Scientist: What surface of the target does this binder cover?

Colleague: The target is a SpoIIAA-like protein from Flavobacteriaceae. The binder covers a largely hydrophobic helical stretch and the loops beside it, with polar and charged residues around the edge.

Scientist: The target sequence is MKQEYATIEIDEFPYVKVTFTGNAANDENFSDYLKNLKEIYTKRKRVAILFDASKAVFPGISFQKKQAKWLKDNEDLMKNYCAGTAYIIPNLIIRNVLKTIFKFQKQPVPYFVSSETSEAEDWLNQQLR

The starting binder, an 88-residue minibinder, is PELKAFIKKTEVEKGPNRIAVKVIFYDDEGNEYSLLAKFTKIGDGVYELEEIIQKGDEKLLTRLLARMSVSNKLDREMKRGLREAIAQ

Here is the predicted structure of the unmutated complex.
């Protein structure tokens, strides 16, 4: 992809790192992102996912709806194979808004929102135990 | 029109277990807004964001999500105010 929305690294299994690139969402790159997120589960092995949102561009409403549908469609995969999701969000405004969203949109697995990588990684380690 | 932020003033209030940072800014049409970031002490010199209260527009935080450069500018200013309050 020329302007990927996020990259996914699986070389530190069972840890999966999703890094948002800072590119704005468009139909092609966001569809590819959701496809790649689902592909994490094709091995049918338990994982813990770190989302590095330090450069993330918040997606527009239409893409937020696609993300919500993806979560609904893949809830069982996540419950079976995801121990937890941790988010690194240094920006205070974005972190405040995401925490508010999570209060009203139930996540299928445990989640953690942090400003720092080490804190998020420590939390993920606890979920894998 | 495009949301812009011209920072007017940053006010800090330090209590025993809390810090509040208020950033007051204008857009290019002269409308005034503010963000009040409330932080709770969770360790020696360590604070965690509790909430941000918006004023001047009920949709300000939502509008800021659509304008990342402005959001980053205000984020930096809130963090600068926090560091100044901690140093008091």

How do they meet?

Colleague: The binder's third and fourth strands and its helices gather around the target's helical Leu92 and Ile93, reaching toward Val57 and Phe58 on a neighbouring loop. All structures and outcomes here are computed predictions about the interface, not measurements.

Scientist: Is complex formation favoured or disfavoured by changing the binder's Glu50 to Asp?

Colleague: Neither, as predicted. This position on the fourth strand makes no lasting target contact with either residue. The change shortens the side chain and keeps its charge, and the starting binder remains the best design so far.

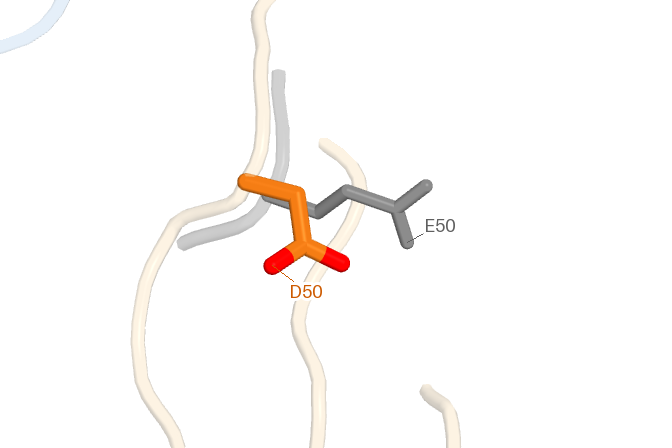
Glu50 to Asp, with no target residue near enough to draw; close-ups show the old side chain in gray, the new in orange and target residues in blue. In every panel, a dashed line is a polar contact in that particular model; the discussion ignores those that don't recur across predictions.

Scientist: What does Leu36 to Glu do to binding strength?

Colleague: Predicted strength decreases, so the change is dropped. Neither residue holds a contact with the target from this spot on the third strand. Elsewhere, the binder's Leu35 loses target Ile93 and its Glu48 loses a salt bridge to target Lys99, although its Leu65 and Ser71 gain contacts. Replacing a hydrophobic residue with a charge may disturb the binder's own packing.

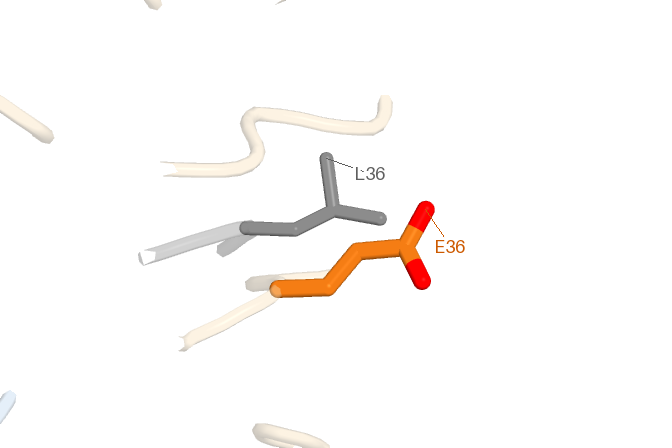
Leu36 to Glu, with no target residue close enough to show.

Scientist: How does Lys79 to Tyr change affinity?

Colleague: It probably lowers it sharply. Lys79, on the binder's second helix, hydrogen-bonds to the backbone of target Pro90 and lies against Leu92. With tyrosine, the complex has no reliable predicted arrangement. A flexible lysine offers both a greasy stem and a polar tip, which a rigid ring may be unable to place as well. Lysine stays.

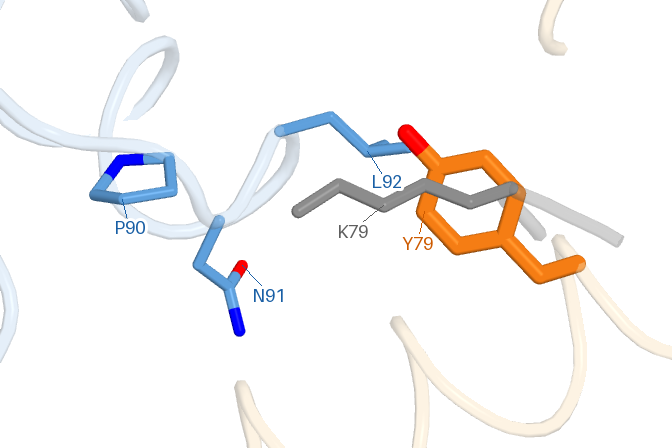
Lys79 to Tyr beside target Pro90, Asn91 and Leu92.

Scientist: If the best design so far acquires Met68 to Gly, which way does binding move?

Colleague: Upward, in the prediction, and this becomes the best design so far. Met68, on the second helix, rests against target Val57 and Ile94, while glycine has no steady contact. Some other hydrophobic contacts go too. However, the binder's Leu49 gains contact with target Arg95 and a backbone hydrogen bond to Lys99, and its Glu51 forms a salt bridge with target Lys103. Removing bulk may let the binder settle better along the target helix.

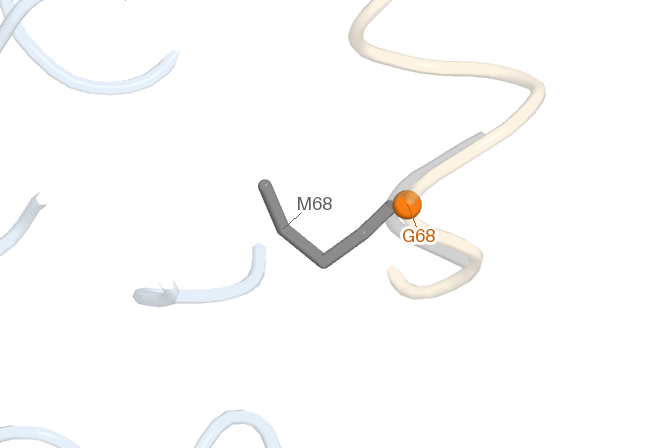
Met68 to Gly, with the old binder laid onto the new pose and no target residue near enough to draw.

Scientist: Would Arg18 to Glu make a stronger or weaker candidate?

Colleague: Neither; it is predicted to be equivalent and isn't kept. This position on the binder's second strand doesn't engage the target with either residue, which may be why even a charge reversal passes unnoticed.

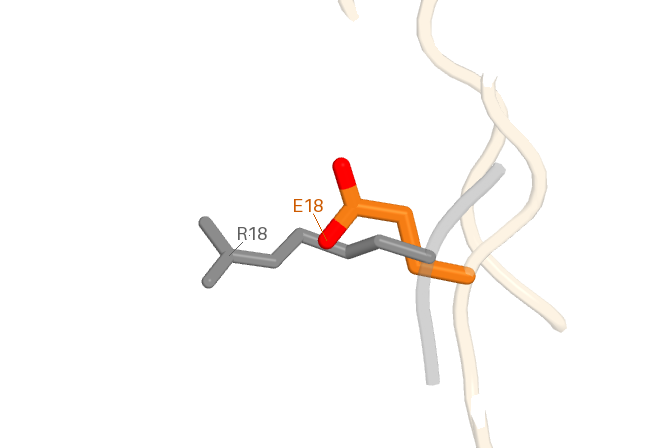
Arg18 to Glu, with no target residue within drawing range.

Scientist: Does Leu74 to Phe favour or disfavour the complex?

Colleague: The prediction strongly disfavours it, so leucine stays. Both side chains reach target Ile93 from the second helix, but with phenylalanine the binder shifts. Its Leu35 loses target Ile93, its Leu49 loses target Arg95, and its Glu48 trades the salt bridge to target Lys99 for a position near the like-charged Glu119. New contacts with target Asn96 and Phe58 don't compensate. The larger ring seems hard to accommodate in this particular design.

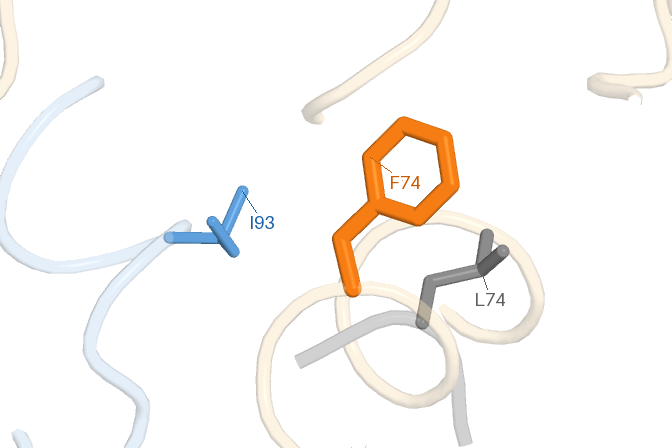
Leu74 to Phe next to target Ile93.

Scientist: What is the impact of Gln54 to Met together with Ala66 to Ser?

Colleague: Computed binding strength increases, and both changes enter the best design so far. Gln54, on the fourth strand, only grazes target Phe58, whereas methionine lies against it. Ala66, on the first helix, skims target Ala24, Val57 and Phe58, whereas serine hydrogen-bonds to the Phe58 backbone. The binder's Ile52 also regains contact with target Leu92. A hydrophobic side chain suits an aromatic residue and a hydroxyl suits exposed loop backbone, but the credit can't be divided between them.

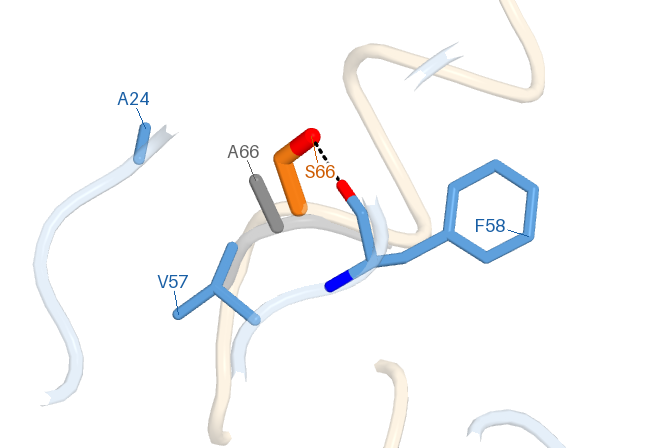
Ala66 to Ser near target Ala24, Val57 and Phe58.

Scientist: In that design, how does Glu50 to Asp affect affinity?

Colleague: Predicted affinity is essentially unchanged, and glutamate stays. Either acid now just brushes target Lys99, without a steady salt bridge. The binder's Thr62 picks up a contact with target Gly60, to no evident benefit.

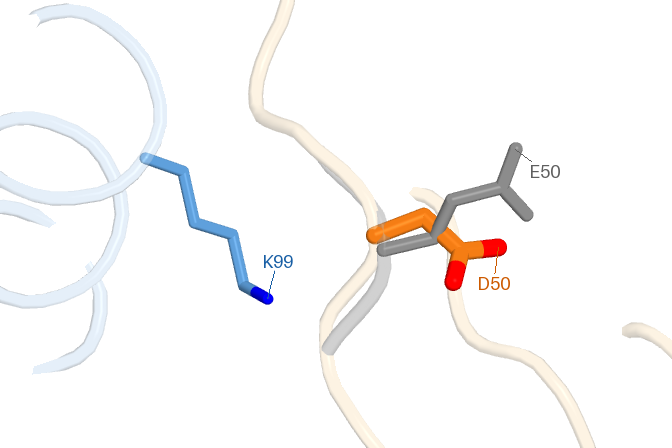
Glu50 to Asp near target Lys99.

Scientist: Suppose the best design so far takes on Ser71 to Leu. Where does binding go?

Colleague: Most likely upward, by the prediction, making this the best design so far. Ser71, on the second helix, offers a backbone hydrogen bond to target Asn91. Leucine keeps that bond and nestles against target Val57, Ile93 and Ile94, plausibly filling a hydrophobic space between loop and helix. The binder's Leu65 also gains a backbone-to-backbone hydrogen bond with target Phe58. The gains apparently outweigh losing the contact from binder Leu49 to target Arg95 and the bond from binder Asn72 to target Asn91.

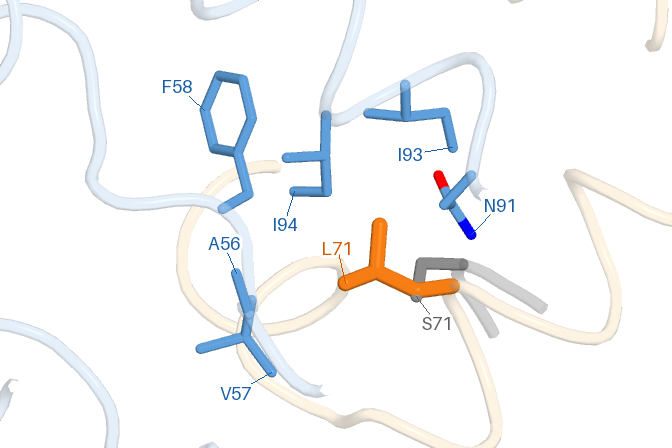
Ser71 to Leu among target Ala56, Val57, Phe58, Asn91, Ile93 and Ile94.

Scientist: Is the candidate with Leu65 to Lys stronger or weaker?

Colleague: Much weaker, the modelling suggests, so it is set aside. Leu65, on the first helix, touches both target Phe58 and Ile93, besides making that backbone bond. Lysine retains only the contact with Phe58. The binder's Leu49 and Ile52 also lose their backbone hydrogen bonds to target Lys99 and Asn96. A charge seems poorly suited between these hydrophobic residues, and the disturbance appears to spread to the strand.

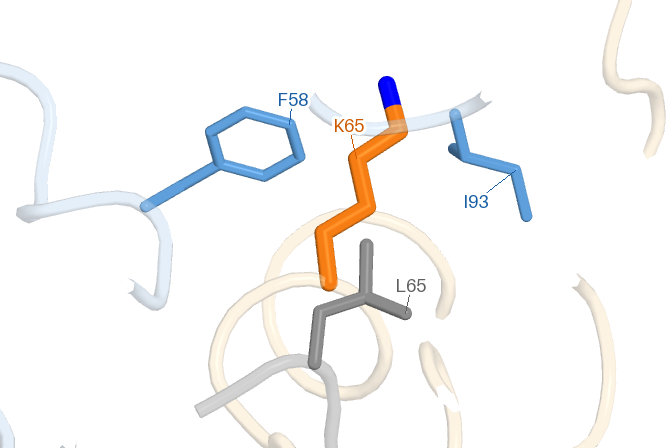
Leu65 to Lys beside target Phe58 and Ile93.

Scientist: Is complex formation helped or hindered by Ile52 to Glu with Gly68 to Tyr?

Colleague: It is heavily hindered in the prediction, and neither change is kept. Ile52, on the fourth strand, sits against target Leu92, Ile93 and Asn96, with a backbone hydrogen bond to Asn96. Gly68 lies just at the edge of target Val57. After the changes, no dependable binding arrangement emerges. Burying an acid could be costly, as could restoring bulk at position 68, but the pair doesn't reveal which matters.

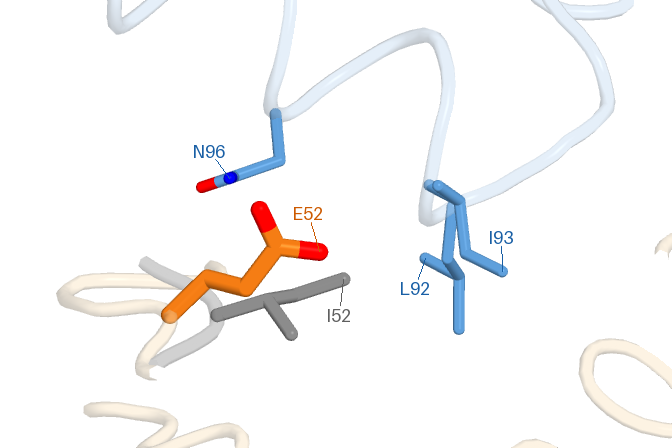
Ile52 to Glu, with the variant laid onto the earlier design's pose, by target Leu92, Ile93 and Asn96.

Scientist: What happens to binding strength with Leu35 to Asn?

Colleague: It is predicted to hold steady, and leucine remains. Leu35 rests against target Ile93 from the third strand, while the polar asparagine hardly reaches it. That contact seems dispensable here, perhaps because other binder residues already surround Ile93.

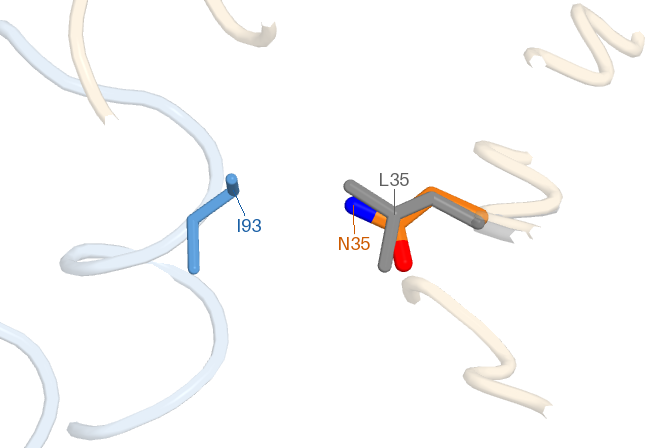
Leu35 to Asn near target Ile93.

Scientist: And how does Ala20 to Ser change affinity?

Colleague: It probably leaves it unchanged in the modelling, so alanine stays. Neither residue makes a lasting target contact from the second strand, leaving the added hydroxyl no target partner.

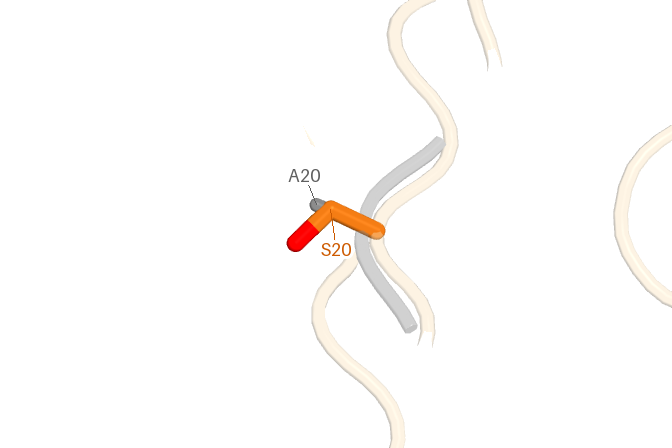
Ala20 to Ser, with no target residue close enough to appear.

Scientist: If the best design so far gets Ser66 to Asp and Leu71 to His, which way does binding move?

Colleague: Steeply downward, as computed, and both are dropped. Aspartate loses serine's hydrogen bond to the backbone of target Phe58. Histidine only skims the region where leucine fits against target Val57, Ile93 and Ile94, and the backbone bond to Asn91 goes. The binder's Leu65 loses its bond to target Phe58 and its contact with Ile93, though binder Asn72 bonds to target Asn91 again. Aspartate normally cannot donate a hydrogen bond, and histidine is more polar than leucine, so either could contribute.

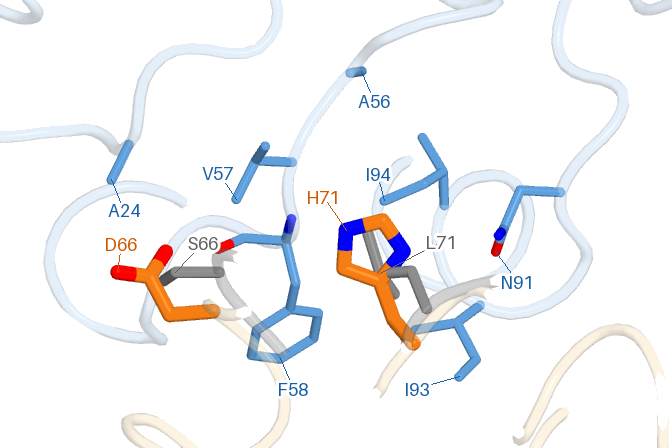
Leu71 to His and Ser66 to Asp, with target Ala24, Ala56, Val57, Phe58, Asn91, Ile93 and Ile94.

Scientist: Would Leu74 to Phe make the present design a stronger or weaker candidate?

Colleague: Neither; this time it is predicted to be equivalent, and it isn't adopted. The ring makes only glancing contact with target Ile93, where leucine sits snugly. The binder's Leu35 loses that target residue, and its Ser66 and Leu71 lose hydrogen bonds, while its Asn72 gains one to target Asn91. These contacts don't explain the tolerance, but the cost of phenylalanine evidently depends on the surrounding design.

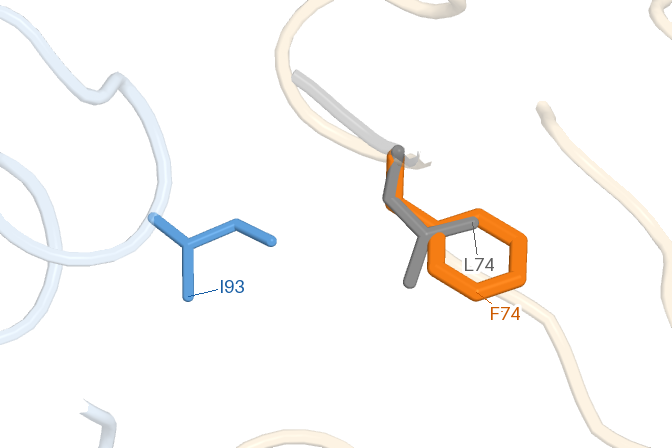
Leu74 to Phe alongside target Ile93.

Scientist: Do Ile52 to Val and Asp75 to Asn together favour or disfavour the complex?

Colleague: They strongly disfavour it in the prediction, so both originals stay. Ile52 covers target Leu92, Ile93 and Asn96. Asp75, on the binder's second helix, lies against target Asn91 and hydrogen-bonds to the Leu92 backbone. The candidate yields no trustworthy placement on the target. Valine may leave a gap, and asparagine lacks the negative charge that suits backbone amides at the start of a helix. Both changes look conservative, and neither can be blamed individually.

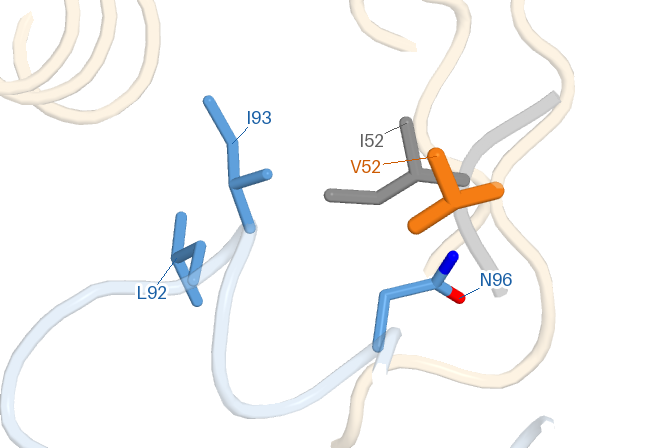
Ile52 to Val, with the variant laid onto the earlier design's pose, near target Leu92, Ile93 and Asn96.

Scientist: What effect does Leu35 to Ile have on binding strength?

Colleague: Predicted strength is unaffected, and leucine is retained. Isoleucine makes only slight contact with target Ile93, and the binder's Leu49 slips away from target Asn96. As with asparagine, a close fit at position 35 appears optional.

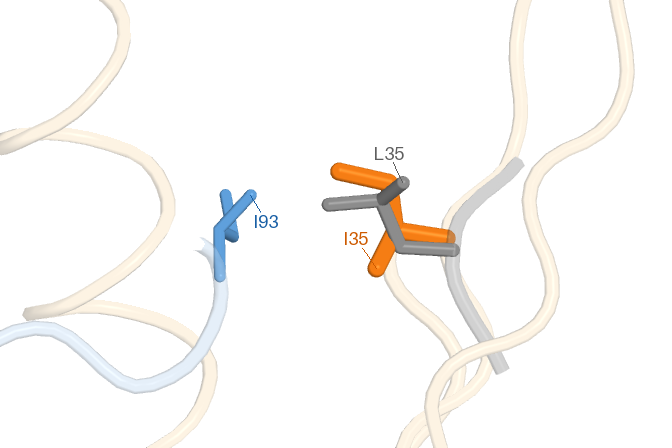
Leu35 to Ile near target Ile93.

Scientist: How does Gly68 to Ser alter affinity?

Colleague: Modelled affinity stays about level, so glycine remains. Both residues merely brush target Val57. Alongside the earlier gain from removing methionine, this suggests that smallness matters more here than glycine itself.

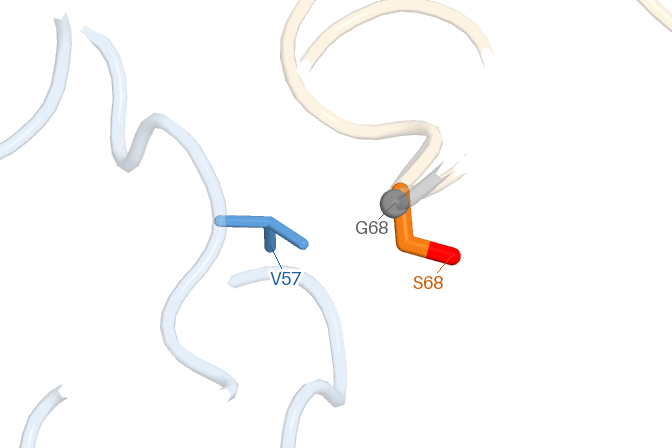
Gly68 to Ser beside target Val57.

Scientist: Which design comes out best overall?

Colleague: The one carrying Met68 to Gly, Gln54 to Met, Ala66 to Ser and Ser71 to Leu. It is predicted to bind far better than the start, and its interface is modelled with confidence.

Its sequence is PELKAFIKKTEVEKGPNRIAVKVIFYDDEGNEYSLLAKFTKIGDGVYELEEIIMKGDEKLLTRLLSRGSVLNKLDREMKRGLREAIAQ

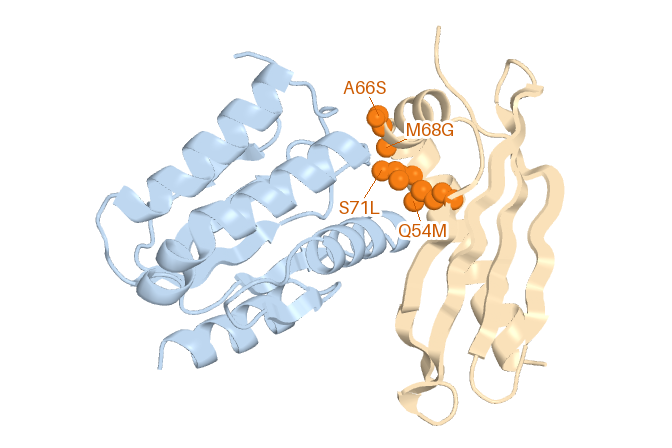
The whole final complex, with the target in pale blue, the binder in pale orange and the side chains that differ from the start as orange spheres.

Scientist: So what does this target want from a binder?

Colleague: The predictions favour hydrophobic cover over target Leu92 and Ile93, continuing across to Val57 and Phe58. Binder Leu71 and Leu65 link those patches, while Ile52, Phe39, Leu49 and Met78 gather around Leu92. Met54 and Ser66 are favoured as a pair at target Phe58, and position 68 does best small, as glycine or serine.

Polar contacts frame that core. Binder Asp75 and Lys79 bond to the target backbone at Leu92 and Pro90, and binder Glu51 pairs with target Lys103. Binder positions 18, 20, 35 and 50 tolerate the changes tried.

The predictions argue against a positive charge at binder position 65, tyrosine at 79 and glutamate at 36, even though that last position lies off the interface. Phenylalanine at 74 is neutral at best. They also disfavour the paired changes that disturb Ile52 with Gly68, Ile52 with Asp75, or Ser66 with Leu71.